Side-chain requirements for a minibinder against a bacterial protein-tyrosine-phosphatase

A surface that mixes charged groups with exposed aromatic rings poses a chemical problem: a binder must cover the nonpolar parts while compensating any polar group it takes away from water. The site considered here, on a bacterial protein-tyrosine-phosphatase, is such a surface, formed from loops and helices. A 71-residue minibinder is mutated in steps, each made from and compared with the best design so far, called the parent. All structures and binding effects are computed rather than measured, and may be mistaken.

The target sequence is: MHWLKNIFSKKEKVTLELLCCDMHSHLIPGIDDGAKDLEQSIEMIRAFKELGYKKIITTPHIMSDYYKNTPDIILNGLEKVKNELAKNHIEIEIEAAAEYYLDENFEEKIKTKKLLSFGKNYVLFELSMFSEPPHLANVIFELQVAGYTPVLAHPERYPYWHKNIDQYDELRSKGVLLQLNLLSLTGAYSAEVKKTAQKLIDFRKIDFCGSDAHSKFHLQLLSENLHLPYFHKLMALELLNKTL

The starting binder is: MREVLEALERYLKGEISLEELASRLSERFKGMSEEEIKKMAKEMVEGFPEVKPLTPSDVYRLFLYIKEKYR

Predicted starting complex, target first:
Amino acid sequence: MHWLKNIFSKKEKVTLELLCCDMHSHLIPGIDDGAKDLEQSIEMIRAFKELGYKKIITTPHIMSDYYKNTPDIILNGLEKVKNELAKNHIEIEIEAAAEYYLDENFEEKIKTKKLLSFGKNYVLFELSMFSEPPHLANVIFELQVAGYTPVLAHPERYPYWHKNIDQYDELRSKGVLLQLNLLSLTGAYSAEVKKTAQKLIDFRKIDFCGSDAHSKFHLQLLSENLHLPYFHKLMALELLNKTL
Amino acid sequence: MREVLEALERYLKGEISLEELASRLSERFKGMSEEEIKKMAKEMVEGFPEVKPLTPSDVYRLFLYIKEKYR
């Protein structure tokens, strides 16, 4: 009977209740290129709840020259979101951390241990999409010496690694956890990003997944595509999202 | 603005390389400030469905990279 359910479920939508927690999104109003105001924040959070999520860890950008956010700015914004959720009787657990761009300010905050982390001291960070940083291995080492566990955002989106799948093994061997963007499986970022995301799933090299939602459009696109076979394959992995 | 959009769309589809995109766009960006490029990126994402699901920061970082690295 179980295998018959699997045959039919391959064309059915995956429920993200199995994942439980989304750990990459931009829900704090007015501080980055995500939600513009509280109305948009609430609208997106309703969409997360409708997808089956029980918990959200939202991760606004911290980029020294672009999005000059601090942990205090993020956490104060989170309180406004929580208050609005309570006013609207929306029951969902929400926390905040950050998506750090690898820049000099990020490196300084490693040394002072002032990074906004989540879970088991996880730090979500991203790289330039167009130029591989030559000192990445040193930054990874410094994160770990400071007691953080590095989580690399959307490793499938970096074009300079698309023809070098061994790079992901090297990162994981150094203790870096990999966070796949769910929308990569839809092909919306590119065919090569989708292909790379599929390979990472096939080789079981994904530790987290996240929406990277900036708007209701992203959540709607996700909802419309949860029938695709690789979402079922992704949910079969031992993802750390459930432990958050 | 239409030429920027068309070039970006072709790049996203894999029809042209980053180098070719930069060749088409770098002269336009040469006299623009980072704030002007940020505003252009936001307007493109908000006004043209062809660039979704890219975010304003995705487009901004691409354009700034082109401005700084390819002239």

The first step is E46R/R61K. What this pair does, in essence, is reduce predicted binding. In the parent, E46 in helix 3 forms a salt bridge with target K36, while R61 in helix 4 lies against target M63 and pairs with target E126. The variant cannot be placed reliably on the target, so its contacts are unknown. Reversing a charge beside a lysine is a plausible cost, but the effects of the two mutations cannot be separated. The parent is kept.

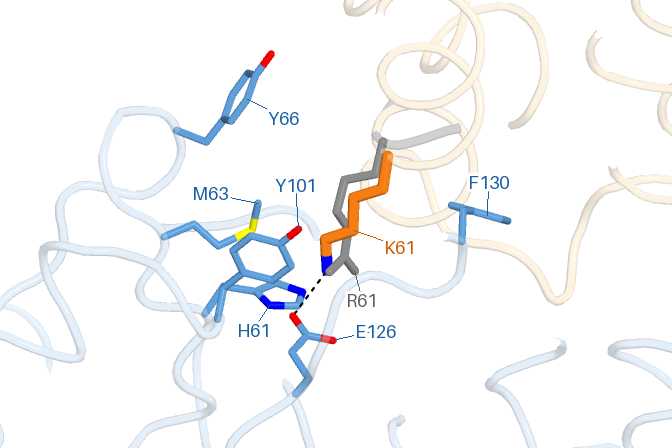
R61K with target H61, M63, Y66, Y101, E126 and F130; in the close-ups the old side chain is gray, the new one orange and target residues blue. Each close-up shows one of several predicted models, with close polar atoms joined by dashes; only those that persist from model to model count as bonds in the text.

The L18Q variant is expected to bind about as well as the parent. L18, in binder helix 2, only grazes target F130, whereas glutamine rests against that residue and hydrogen-bonds to its backbone. The added bond may merely repay the cost of removing water from the amide. The mutation is not carried forward.

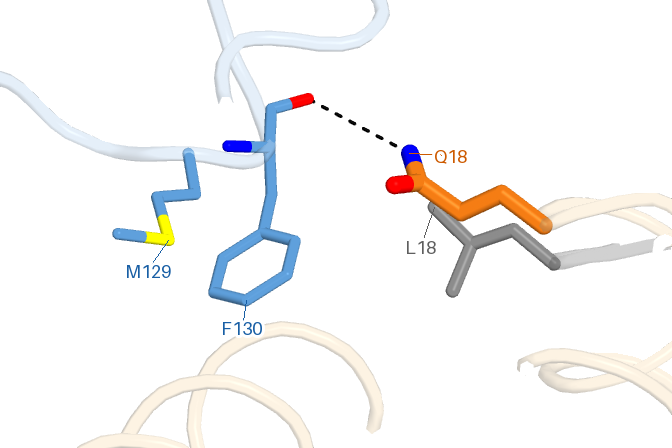
L18Q with target M129 and F130.

Consider next E46F/P53W, which is predicted to hurt binding. Phenylalanine cannot keep the salt bridge from binder E46 to target K36. P53, in the loop before binder helix 4, fits against target A188 and Y189, and its backbone hydrogen-bonds to target H218. Tryptophan may be too bulky there, although the variant yields no dependable complex and either mutation could be responsible. Both are discarded.

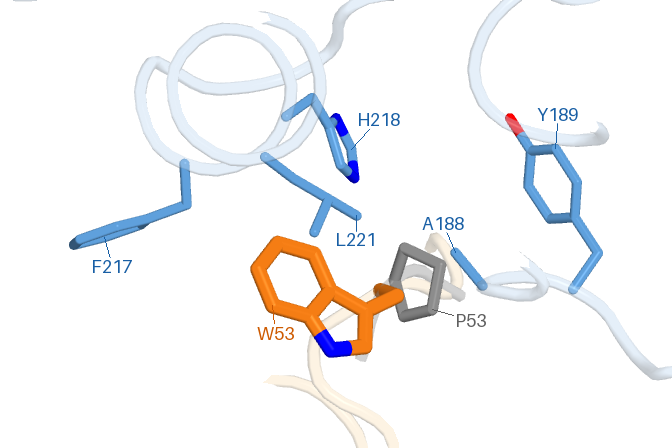
P53W with target A188, Y189, F217, H218 and L221.

Against the target, the Y60V variant is predicted to perform worse than the parent. Y60, in binder helix 4, lies against target Y66, and with valine the binder has no well-defined placement. A short, branched side chain probably cannot reach as far as the ring, and it is also less suited to a helix. Tyrosine stays.

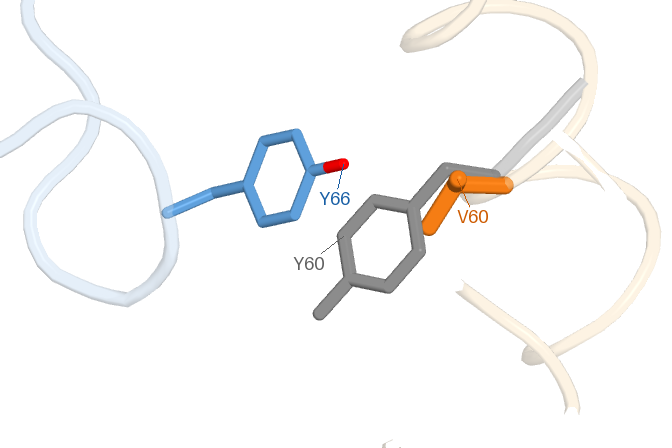
Y60V with target Y66.

Here L12I/S57N is examined, and modelled binding is enhanced by it. In binder helix 1, L12 brushes target S190, while isoleucine makes no consistent contact. In helix 4, S57 hydrogen-bonds to target D33 and H61 and touches target Y67. Asparagine keeps the backbone bond to D33 and sits against D33 and Y67, but gives up the serine's side-chain bonds. Binder Y65 also loses its bond to the backbone of target F130. These contacts do not explain the gain. The double mutant becomes the parent.

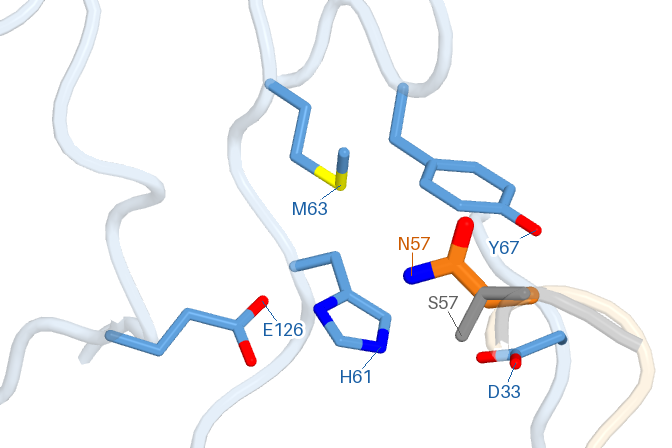
S57N with target D33, H61, M63, Y67 and E126.

For V51I/K52R, the computed verdict is detrimental. Both positions lie in the binder loop before helix 4, and neither valine nor isoleucine at 51 engages the target steadily. Arginine at 52 keeps the lysine's contact with target F217 and adds a backbone hydrogen bond to target H218, so the contacts offer no clear reason for the decline. Neither mutation is retained.

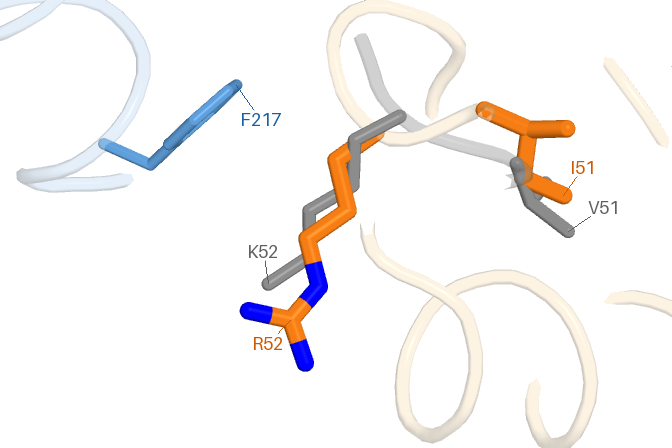
V51I/K52R with target F217.

What T55Y does is greatly reduce predicted binding. In the same binder loop, T55 hydrogen-bonds to target D33 and nestles against target H214. Tyrosine instead lies against target H61, M63 and E126, with a hydrogen bond to E126. The binder shifts, and its P53 loses the backbone bond to target H218. The likely reading is that the ring does not fit the threonine's space and finds new partners only by displacing the binder. The parent is unchanged.

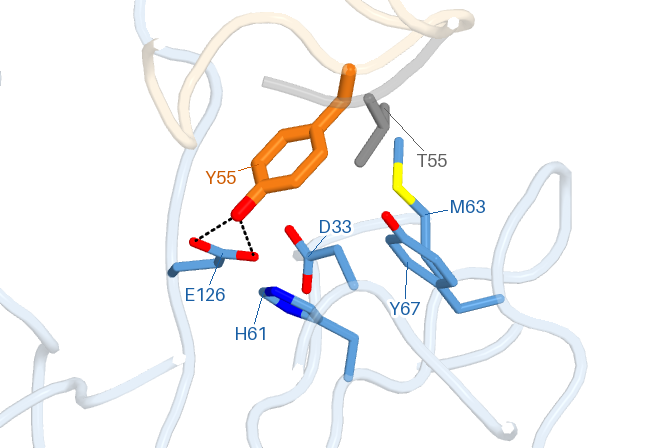
T55Y, with the old binder laid onto the new pose, beside target D33, H61, M63, Y67 and E126.

The R61Q variant is expected to bind more strongly than the parent. This helix 4 mutation gives up the salt bridge with target E126 and the packing against target M63, leaving only glancing contact with target M63, Y66 and F130. Since it is made alone, the gain belongs to it. One inference is that a neutral residue suits these largely nonpolar neighbours better than a charge, even a paired one. Binder E46 also comes to rest against target K36. Q61 is carried forward.

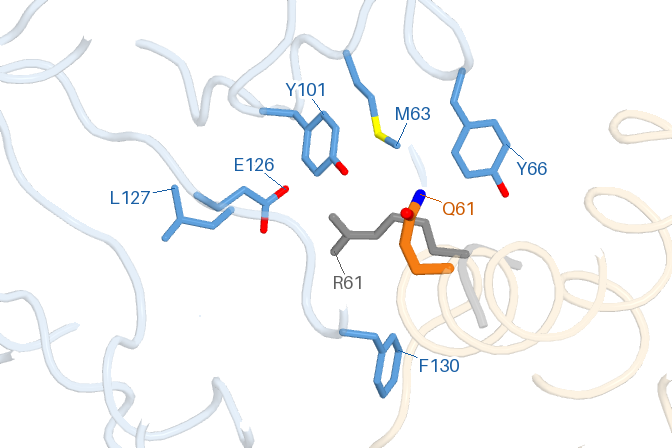
R61Q with target M63, Y66, Y101, E126, L127 and F130.

We turn to K38S/P53G, which is predicted to help binding. Serine in binder helix 3 loses the lysine's contact with target Y66. Glycine in the loop gives up the proline's packing against target A188 and Y189 but keeps the backbone bond to target H218. Elsewhere, binder Y11 meets target S190, the backbones of binder I12 and target A191 form a hydrogen bond, and the backbone of binder K52 bonds to target H218. In exchange, binder E46 no longer packs against target K36, and binder T55 and P56 lose their respective hydrogen bond and packing with target D33. A more flexible loop may let the binder settle differently, though neither mutation is tested alone. Both enter the parent.

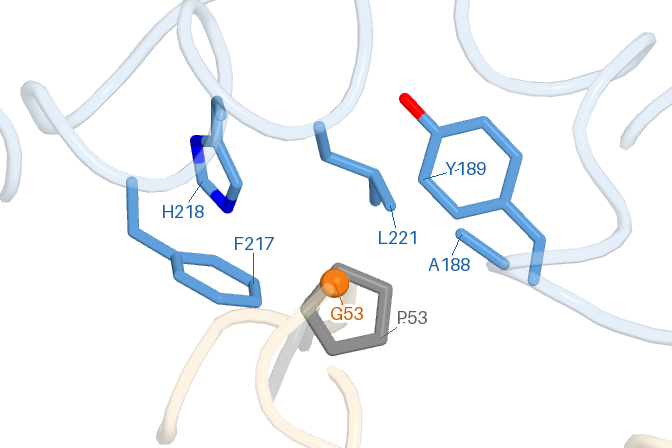
P53G with target A188, Y189, F217, H218 and L221.

Against the target, P49Q/Y65I is predicted to perform far worse than the parent. Binder loop residue P49 only skims target F217, while Y65 in helix 4 lies against target F130. No trustworthy complex emerges for the variant. Loss of the aromatic contact may be the cause, but so may loss of the proline's restraint on the loop. The pair is dropped.

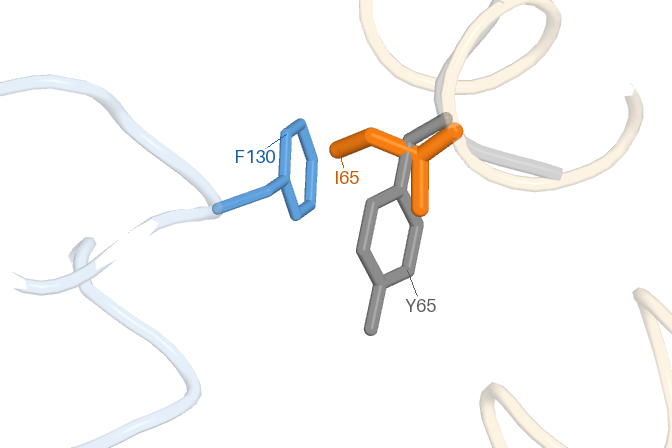
Y65I, with the variant laid onto the earlier design's pose, beside target F130.

The next step examines K52A/Q61F, and computed binding is enhanced by it. In the binder loop, alanine preserves both the contact with target F217 and the backbone bond to target H218, so neither appears to need the long lysine. In helix 4, Q61 has only marginal contact with target F130, whereas phenylalanine settles against target M63 and Y66. Binder N57 also gains hydrogen bonds to target D33 and Y67. The result fits a preference for an uncharged residue at binder position 61, although the credit cannot be divided. This variant becomes the parent.

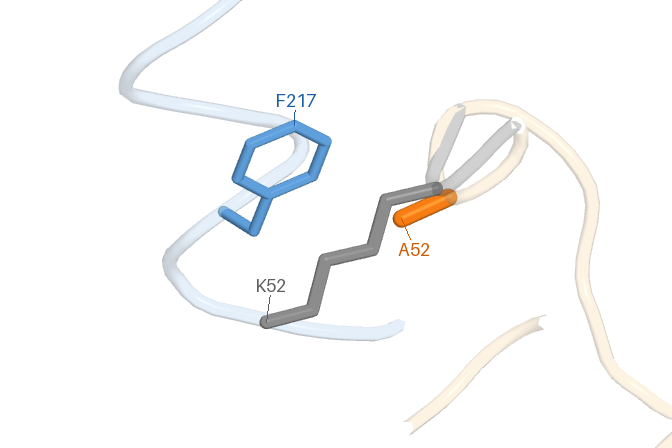
K52A with target F217.

For D58M/Y60F, both in binder helix 4, the predicted verdict is strongly detrimental. D58 forms a salt bridge with target R157; methionine touches target R157 and Y189 but offers no countercharge. Phenylalanine at 60 makes fuller contact with target Y66, which the parent's tyrosine now scarcely reaches. The backbone bond to target H218 passes from binder G53 to L54, and binder N57 trades its side-chain bonds to target D33 and Y67 for a backbone bond to D33. Covering an arginine while removing its partner is the likeliest cost, though this step does not isolate it. The parent stands.

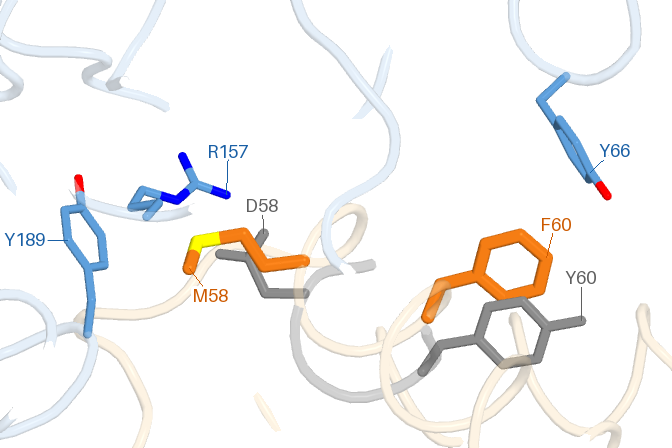
D58M/Y60F with target Y66, R157 and Y189.

The effect of G14D/Y65N is to reduce modelled binding sharply. G14, in the loop after binder helix 1, lightly touches target A191, and binder Y65 covers target F130. The variant's position on the target is uncertain. Asparagine cannot supply a ring's broad surface, which echoes the step containing Y65I, but replacing a loop glycine with aspartate could also strain the turn. Neither is kept.

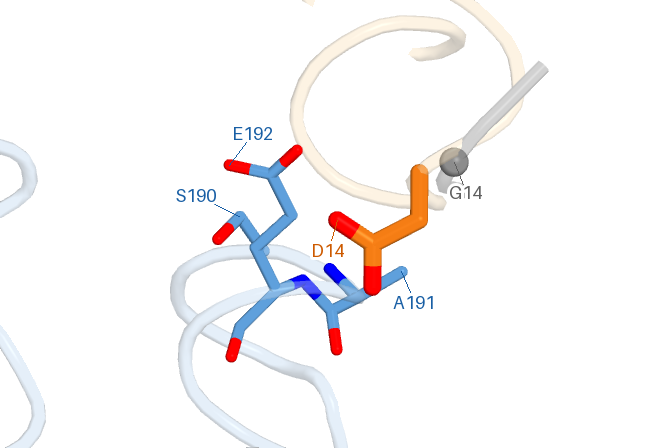
G14D, with the variant laid onto the earlier design's pose, beside target S190, A191 and E192.

The T55K/Y65W variant is expected to bind much more weakly than the parent. Tryptophan in helix 4 maintains the tyrosine's contact with target F130. Lysine in the loop keeps the threonine's contact with target H214 and forms a salt bridge with target D212, but brings its positive charge close to target R157. Binder A52 and G53 both lose their backbone bonds to target H218. Together with T55Y, this suggests that a large residue at 55 dislodges the loop, though the tryptophan may contribute. The pair is set aside.

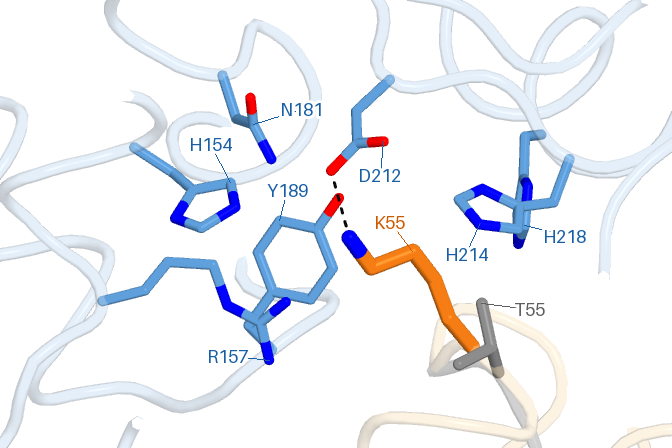
T55K with target H154, R157, N181, Y189, D212, H214 and H218.

Consider now E34K/S38K, which is predicted to help binding. Both positions lie in binder helix 3, and the second mutation restores the original lysine. Neither position holds a steady contact with the target before or after, so the contacts leave the gain unexplained; altered overall charge or helix stability is possible. Both mutations are retained.

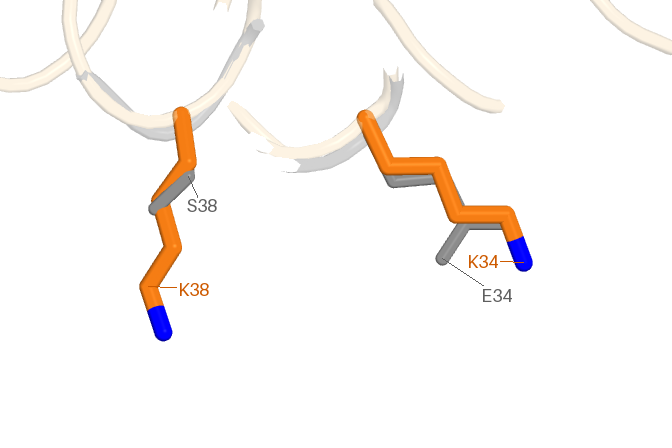
E34K/S38K, with no target residue close enough to be drawn.

This variant is the best design overall, with far better predicted binding than the start and a confidently modelled interface. It differs from the starting binder by L12I/E34K/K52A/P53G/S57N/R61F.

Its sequence is: MREVLEALERYIKGEISLEELASRLSERFKGMSKEEIKKMAKEMVEGFPEVAGLTPNDVYFLFLYIKEKYR

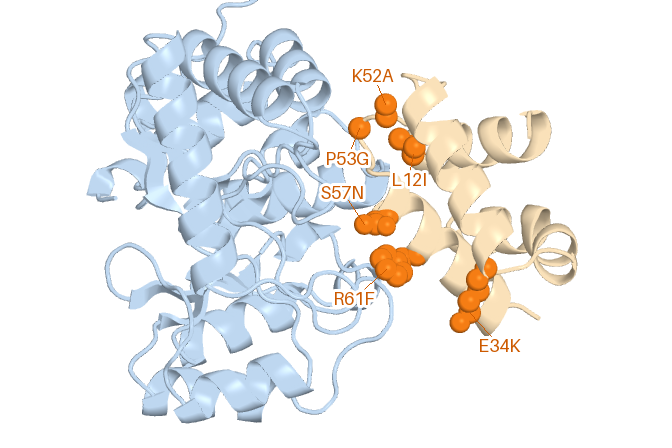
The whole final complex, with the target pale blue, the binder pale orange and the side chains that differ from the start as orange spheres.

The predictions favor an interface carried by binder helix 4 and the loop before it, supported by helix 1, where Y11 meets target S190 and the I12 backbone bonds to target A191. In the loop they favor small side chains at 52, 53 and 55. A52 rests on target F217, the backbones of A52 and G53 bond to target H218, and T55 fits against target H214, while the intervening L54 covers target Y189. In helix 4 they favor a neutral hydrogen-bonding residue at 57 for target D33 and Y67, and an acid at 58 for target R157. Position 61 does best uncharged, with phenylalanine against target Y66, and leucine at 62 and tyrosine at 65 provide nonpolar cover for target F130.

Single mutations argue against tyrosine at binder position 55 and valine at 60. Paired mutations argue, less conclusively, against bulk at 53, lysine at 55, and removal of the acid at 58 or the ring at 65. More generally, the predictions disfavor new side-chain contacts that come at the expense of the loop's existing backbone bonds to target H218.